# Minibinder variants against a DUF3253 protein

The target is a DUF3253 domain-containing protein from Cyclobacteriaceae.

Target sequence: MDILKVAILEMSRIRADKSFCPSEVVRAMYPESWRHFLTDVREKAWEMYLEGEINLSQKGKSLDKHQKPRGPLRISKPISEGGC

Starting binder sequence: MLSEEQRFLKELKEVAKKHGPMNRGALREFFEKNGLSEKEKFPIIGYFNMHISFIRYEYGDNMSKEQKEDIEMDQTGIEVLKEMLQ

In silico complex, binder last:
């Protein structure tokens, strides 16, 4: 069971069409010690992106799915492609 | 269908509705029944903190009885899980 997925999705619901960064999730979850957990949220966000549950971007750039990104990330709702 | 995590949260709320959102014994029994590891308990505490903040943000002074009970349940759950982590 991995409640981090629920936390990310709940922030996505609250933020609607706005993006957010992993640090915002961690600060909401662990206001006193959020820096210790930033990597966990970043890794979970990467997994969810690969599964199509969220979108990840860096300053509008496409992410290389063969290598985990370094630096600031933006989490947002999945982008619909294919027009179905 | 509901994910494992969504089912866990739904069942927790049902326990809190049946036994009271501040019933520490009922919540502890529920957490023990689910066999949560230490790696699972810590993120759940984090989720409860976030969920409290979001309820207060969304509803402010307009919280329903159910929303107030959700906050009480989350607060009680944090206390119980911290005790279980020793």
């Amino acid at each position: 069971m991995d409640i981090l997925k629920v936390a990310i999705l709940e922030m996505s619901r609250i933020r609607a069409d706005k993006s957010f960064c992993p640090s915002e999730v961690v600060r909401a979850m662990y206001p006193e010690s959020w820096r210790h957990f930033l990597t966990d949220v970043r890794e979970k966000a990467w997994e969810m992106y690969l599964e199509g549950e969220i979108n990840l971007s860096q300053k509008g750039k496409s992410l290389d799915k063969h290598q985990k990104p370094r630096g600031p990330l933006r989490i947002s709702k999945p982008i619909s492609e294919g027009g179905c | 269908m509901l994910s494992e995590e969504q089912r866990f949260l739904k069942e927790l709320k049902e326990v809190a509705k049946k036994h009271g959102p501040m019933n520490r014994g009922a919540l502890r029994e529920f957490f023990e029944k689910n066999g949560l590891s230490e790696k699972e308990k810590f993120p759940i505490i984090g989720y409860f903190n976030m969920h409290i903040s979001f309820i207060r943000y969304e509803y402010g002074d307009n919280m329903s009885k159910e929303q107030k009970e959700d906050i009480e349940m989350d607060q009680t759950g944090i206390e119980v899980l911290k005790e279980m982590l020793q």

All structures and outcomes here are computed predictions, and none comes from a binding experiment.

## Met50Ile

Problem: The starting binder is the first reference, the design a mutant must beat. What does Met50Ile, in its third helix, do?

Solution: Predicted binding is reduced, so Met50 stays. The methionine lies against the target's Ala7, Glu10, Ala28 and Met29. The mutant cannot be placed reliably, so its contacts are unknown. A long, flexible side chain may reach between these target helices better than a short, branched one.

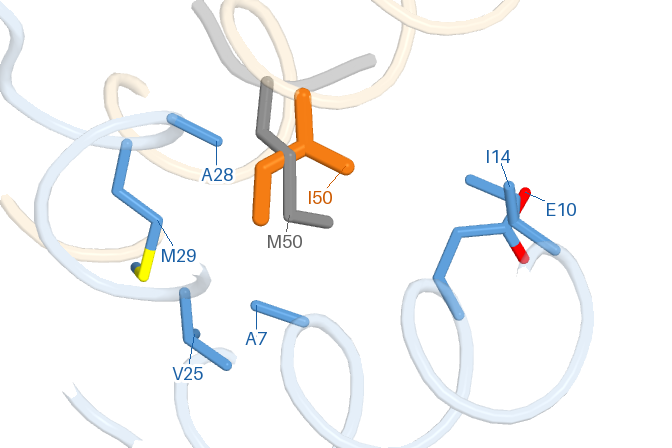
Met50Ile near target Ala7, Glu10, Ala28 and Met29, with the old side chain gray, the new one orange and target residues blue. Only one of the repeated predictions is pictured each time, with dashes for its possible hydrogen bonds; the description keeps to bonds found in a majority of the models.

## Phe54Leu

Problem: How does the binder respond to Phe54Leu, one turn further along helix 3?

Solution: Predicted binding is greatly improved, and this mutant becomes the reference. Phe54 touches the target's Glu10, Met11 and Ile14, whereas leucine meets Met11, Ile14 and Arg15. Binder Pro43, Tyr47 and Met50 gain contacts with target Ile3, Glu10 and Met11, respectively, while binder Glu4 and Leu9 lose contacts and Phe42 loses a backbone hydrogen bond. The smaller hydrophobic side chain probably lets the helix settle more snugly.

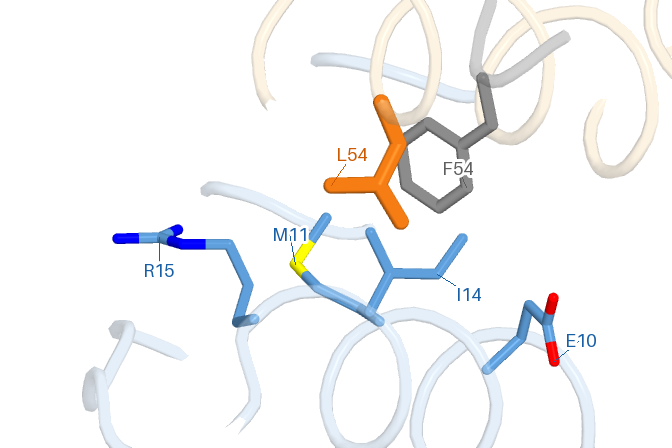
Phe54Leu with target Glu10, Met11, Ile14 and Arg15.

## Glu5Met/Tyr57Glu

Problem: What follows from Glu5Met/Tyr57Glu, which removes a charge from helix 1 and adds one to helix 3?

Solution: The pair is predicted to strengthen binding, and both replacements enter the reference. Met5 keeps the glutamate's contacts with target Met1 and Val6, and trades Asp2, including a hydrogen bond to its backbone, for nonpolar Ile3. Glu57 forms a salt bridge with target Arg15, where the tyrosine has no lasting partner. Binder Phe8 and Ile44 lose contacts. Both replacements suit their surroundings, but their contributions cannot be separated.

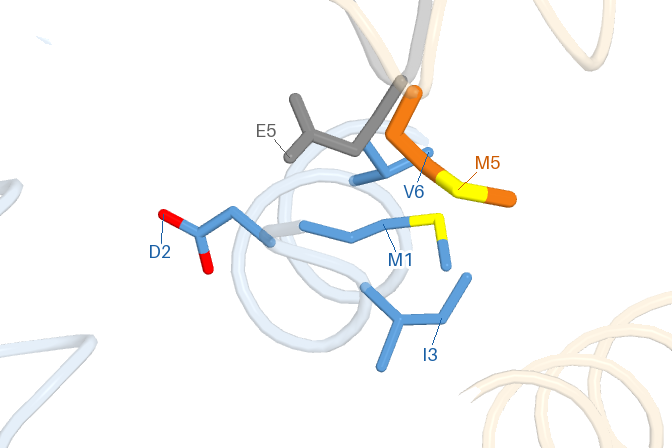
Glu5Met beside target Met1, Asp2, Ile3 and Val6.

## Gln6Phe/Glu58Asp

Problem: Gln6Phe/Glu58Asp puts a ring on helix 1 and shortens an acid on helix 3. What is the effect?

Solution: These replacements are predicted to weaken binding and are dropped. Gln6 grazes target Val6 and Leu9, while Phe6 finds no consistent partner. Asp58 retains target Ile14 and the salt bridge to Arg15, but lacks the glutamate's bridge to Lys18. Binder Leu54 also parts from target Arg15, and binder Tyr47 from target Ile3. Either replacement could be responsible.

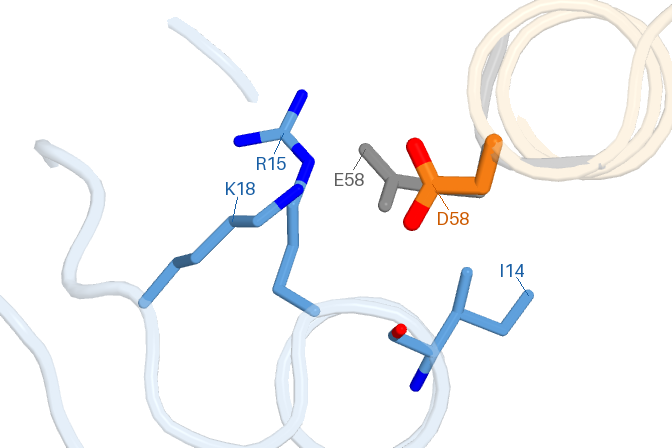
Glu58Asp with target Ile14, Arg15 and Lys18.

## Ile44His/Glu58Asp

Problem: What if the shorter acid comes with a histidine early in helix 3, as Ile44His/Glu58Asp?

Solution: Predicted binding is sharply reduced, and the reference stands. Asp58 again misses target Lys18, while isoleucine and histidine at binder position 44 both only skim target Met1. The contacts do not explain so large a drop. Histidine might disturb the binder's own packing, but it is not tested alone.

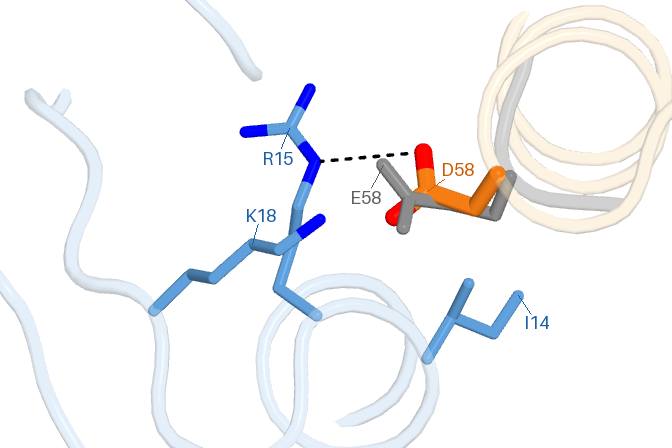
Glu58Asp facing target Ile14, Arg15 and Lys18.

## Pro43Gln/Ile55Leu

Problem: How does Pro43Gln/Ile55Leu, with replacements toward either end of helix 3, compare?

Solution: Predicted binding is essentially unchanged, and neither is kept. Glutamine rests against target Ile3 as proline does. Leu55 makes fuller contact with target Ile14 than isoleucine, and the backbone of binder Phe42 gains a hydrogen bond to target Tyr30. These additions bring no evident net benefit.

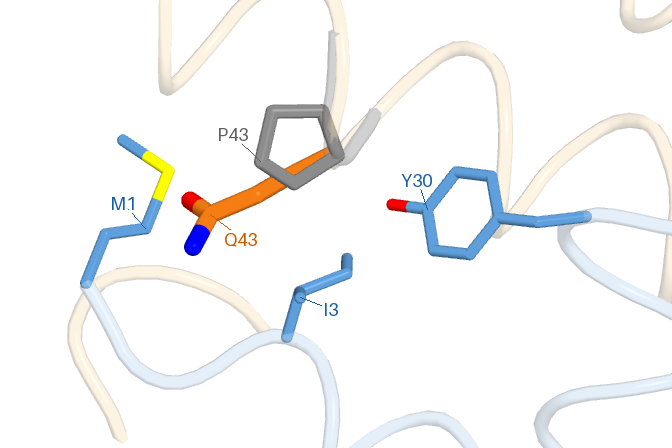
Pro43Gln near target Met1, Ile3 and Tyr30.

## Met5Phe

Problem: What happens when Met5Phe places an aromatic ring on helix 1?

Solution: This replacement is predicted to boost binding and is carried into the reference. Phenylalanine touches the same target residues as methionine: Met1, Ile3 and Val6. Elsewhere, binder Tyr47 loses touch with target Ile3. With no new partners to explain the gain, a reasonable inference is that the broad, rigid ring covers this nonpolar patch more fully.

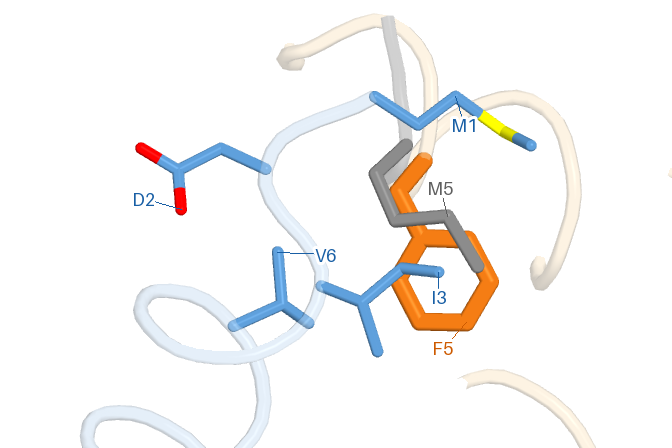
Met5Phe with target Met1, Asp2, Ile3 and Val6.

## His51Arg/Glu58Gln

Problem: His51Arg/Glu58Gln makes helix 3 more positive. How does the mutant fare?

Solution: Predicted binding stays about level, so the reference is retained. Arg51 turns the histidine's hydrogen bond with target Glu10 into a salt bridge, but sits near the like charge of target Arg13. Gln58 keeps target Ile14 and exchanges salt bridges with Arg15 and Lys18 for a hydrogen bond to Lys18. Binder Asn49 releases target Met29. Gains and losses may cancel, or each may be small.

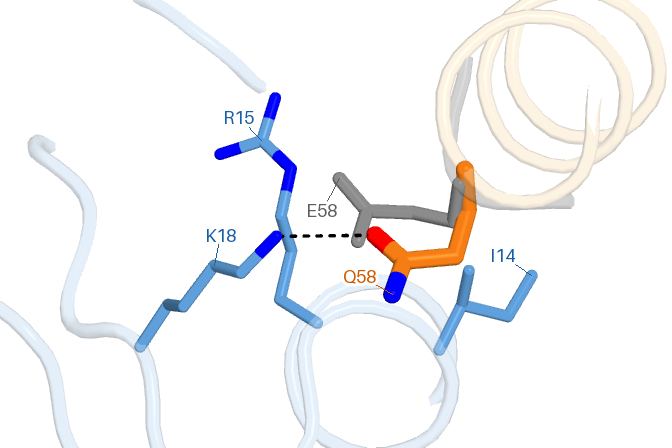
Glu58Gln beside target Ile14, Arg15 and Lys18.

## Glu40Ile

Problem: What comes of Glu40Ile, a nonpolar replacement near the start of helix 3?

Solution: It leaves predicted binding unchanged and is not adopted. Glutamate contacts target Met1, and isoleucine reaches both Met1 and Ile3. Although the chemistry matches the patch, extra hydrophobic contact from this position seems to count for little.

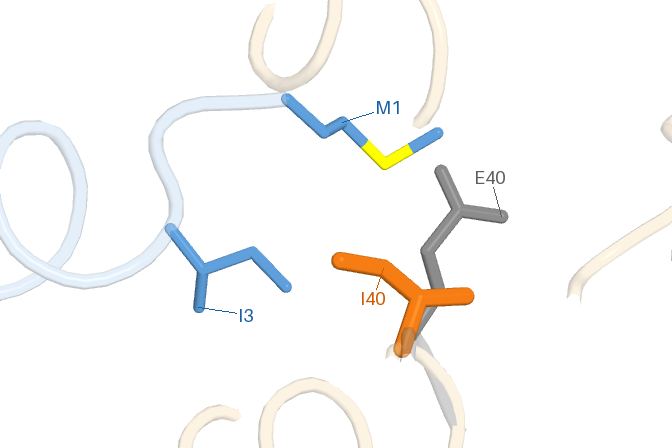
Glu40Ile with target Met1 and Ile3.

## His51Gln

Problem: How does His51Gln, in the middle of helix 3, affect the design?

Solution: Predicted binding is much the same, and His51 remains. Histidine both leans against target Glu10 and hydrogen-bonds to it, while glutamine keeps just the hydrogen bond. The ring appears dispensable when another polar group can engage that acid.

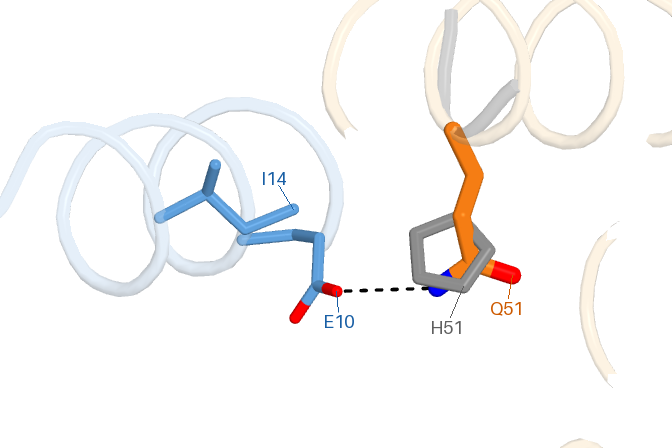
His51Gln near target Glu10 and Ile14.

## Asn49Val/Glu58Ala

Problem: Asn49Val/Glu58Ala makes two polar positions on helix 3 nonpolar. What results?

Solution: There is no clear change in predicted binding, and the reference holds. Asn49 touches target Met29 and hydrogen-bonds to its backbone, whereas valine only brushes Ala28, Met29 and Pro31. Ala58 gives up the salt bridges to target Arg15 and Lys18 and scarcely reaches Ile14. These polar links thus seem optional, and the missing Lys18 bridge alone is unlikely to explain the Glu58Asp mutants.

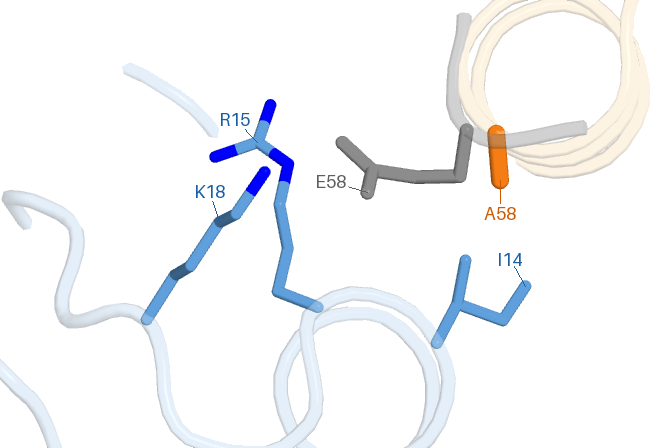
Glu58Ala with target Ile14, Arg15 and Lys18.

## Glu57Trp

Problem: What does Glu57Trp do by exchanging an acid on helix 3 for a large ring?

Solution: Predicted binding is unchanged, so Glu57 stays. The salt bridge to target Arg15 gives way to tryptophan lying against the same residue. Arginine can pair with either acids or aromatic rings, and here the two arrangements may be of similar value.

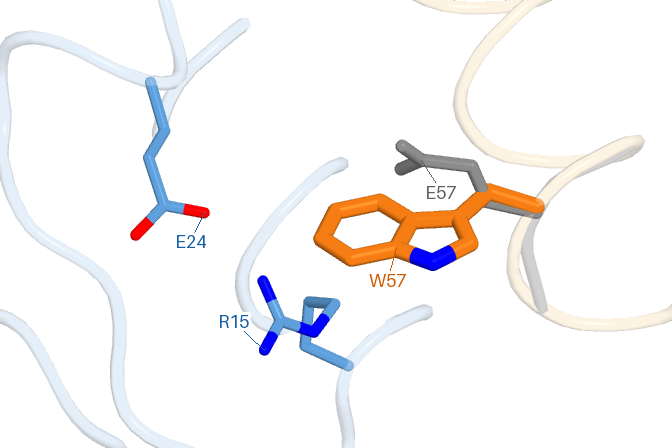
Glu57Trp near target Arg15 and Glu24.

## Met50Tyr/His51Asn

Problem: How do the adjacent helix 3 replacements Met50Tyr/His51Asn play out?

Solution: They are predicted to diminish binding severely and are discarded. Tyr50 keeps the methionine's partners, target Ala7, Met11, Ala28 and Met29, adds Val25, and hydrogen-bonds to the backbone of Ala7 and Met11. Asn51, however, loses the histidine's hold on target Glu10. Binder Pro43, Tyr47 and Leu54 also separate from target Ile3, Glu10 and Met11, respectively. The bulky tyrosine may shift the helix, the asparagine may be too short, or both.

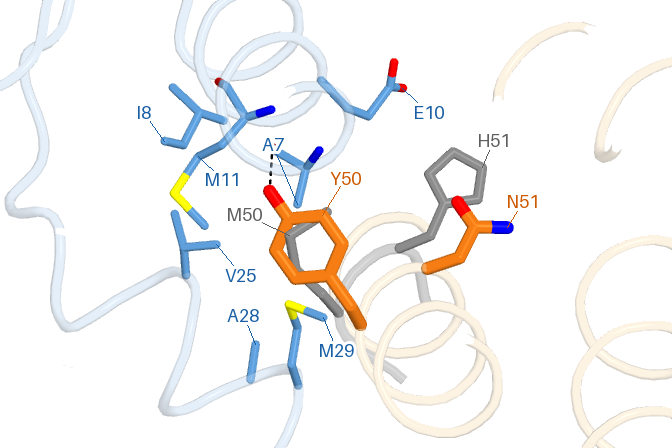
Met50Tyr/His51Asn among target Ala7, Glu10, Met11, Val25, Ala28 and Met29.

## Gly46Ala/Glu58Pro

Problem: What is the effect of Gly46Ala/Glu58Pro, both in helix 3?

Solution: Predicted binding is reduced, and neither replacement goes forward. Ala46 meets target Met29 and Tyr30, which glycine hardly reaches, but binder Asn49 loses target Met29 and binder Met50 loses target Met11. Pro58 gives up the glutamate's contacts with target Ile14, Arg15 and Lys18. Since the mutant with Ala58 tolerates a similar loss, helix distortion by proline or crowding at position 46 is a likelier cause.

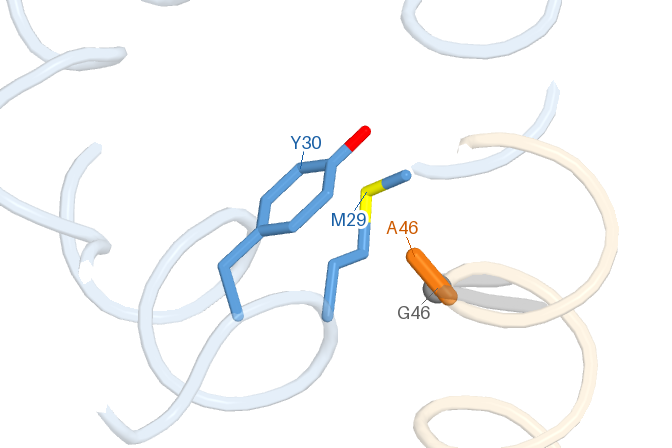
Gly46Ala beside target Met29 and Tyr30.

## Gln6Glu/Pro43Glu

Problem: Gln6Glu/Pro43Glu adds negative charge to helices 1 and 3. How does it compare?

Solution: The mutant matches the reference in predicted binding and is set aside. Binder position 6 still touches target Val6, and position 43 still touches target Ile3. Neither acid forms a salt bridge. Their carbon stems may supply the contact while the charges face water.

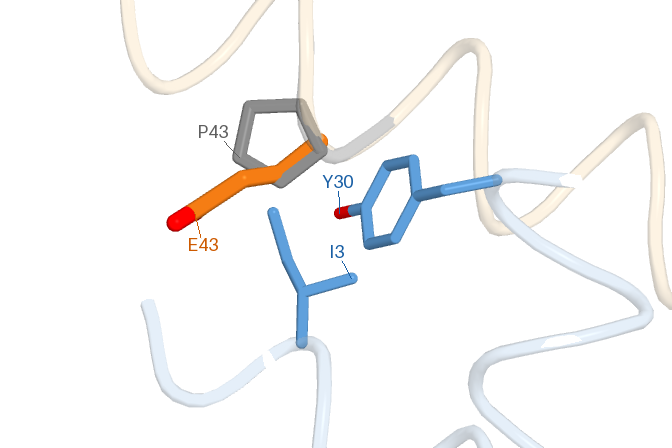
Pro43Glu with target Ile3 and Tyr30.

## Phe42Val

Problem: What happens when Phe42Val puts a smaller side chain early in helix 3?

Solution: Predicted binding is about the same, and Phe42 is retained. Both side chains make only glancing contact with target Tyr30, which suggests that the ring contributes little to the interface.

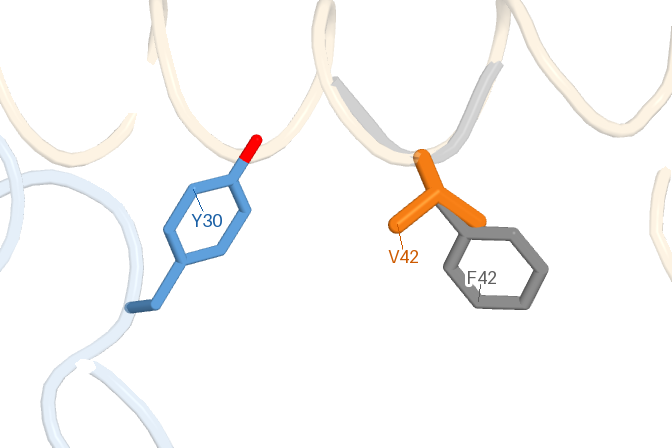
Phe42Val near target Tyr30.

## Tyr47Gln

Problem: How does the binder respond when Tyr47Gln swaps a ring on helix 3 for an amide?

Solution: The replacement is predicted to weaken binding greatly, so Tyr47 stays. Tyrosine spans target Val6, Ala7 and Glu10, while glutamine reaches only Ala7. Binder His51 also loses its contact and hydrogen bond with target Glu10. The ring probably both covers the target helix and helps hold its neighbor in position.

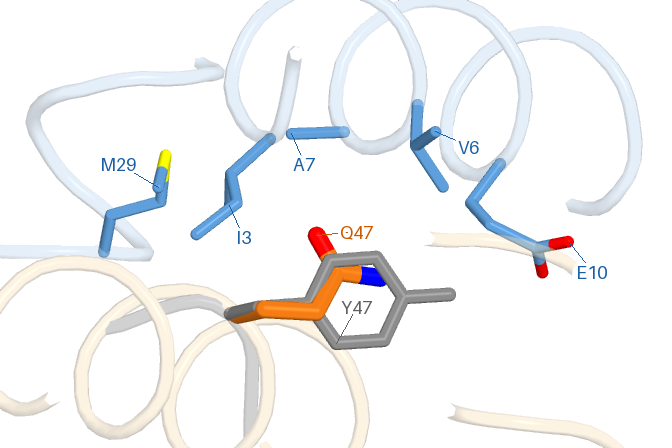
Tyr47Gln with target Ile3, Val6, Ala7, Glu10 and Met29.

## The best design overall

The top-ranked variant carries Glu5Phe/Phe54Leu/Tyr57Glu relative to the start. Its predicted binding is greatly improved, and its interface is modelled with confidence.

Final binder sequence: MLSEFQRFLKELKEVAKKHGPMNRGALREFFEKNGLSEKEKFPIIGYFNMHISLIREEYGDNMSKEQKEDIEMDQTGIEVLKEMLQ

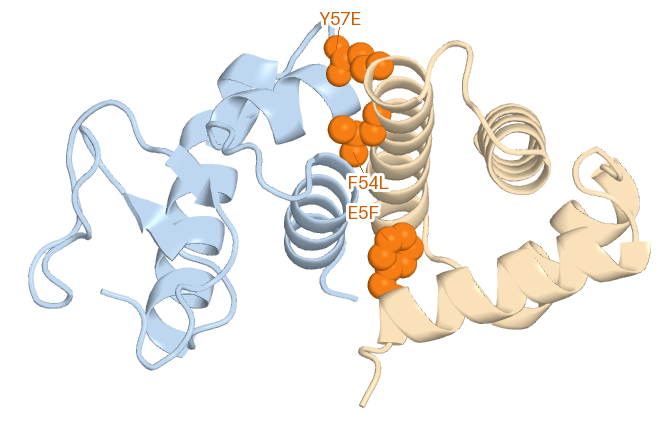
The whole final complex, with the target pale blue, the binder pale orange and side chains that differ from the start as orange spheres.

## What this target wants from a binder

The predictions favor well-fitted hydrophobic side chains along the target's first helix. At binder position 5, phenylalanine is preferred to methionine over target Met1, Ile3 and Val6. Position 47 favors tyrosine across target Val6, Ala7 and Glu10. Position 50 favors flexible methionine among target Ala7, Met11, Ala28 and Met29, and position 54 favors leucine over phenylalanine beside target Met11 and Ile14.

The surrounding positions allow more choice. Binder position 51 can engage target Glu10 with histidine or glutamine, and position 57 can meet target Arg15 with glutamate or tryptophan. Binder positions 40, 42, 43, 49 and 55 accept the replacements tried, and the salt bridges from position 58 appear optional.

The predictions argue against isoleucine at binder position 50 and glutamine at 47. They also disfavor Met50Tyr/His51Asn, Gly46Ala/Glu58Pro, Gln6Phe/Glu58Asp and Ile44His/Glu58Asp, though the blame within each pair is unresolved. Overall, they reward side-chain shape at the central positions more than added contacts around them.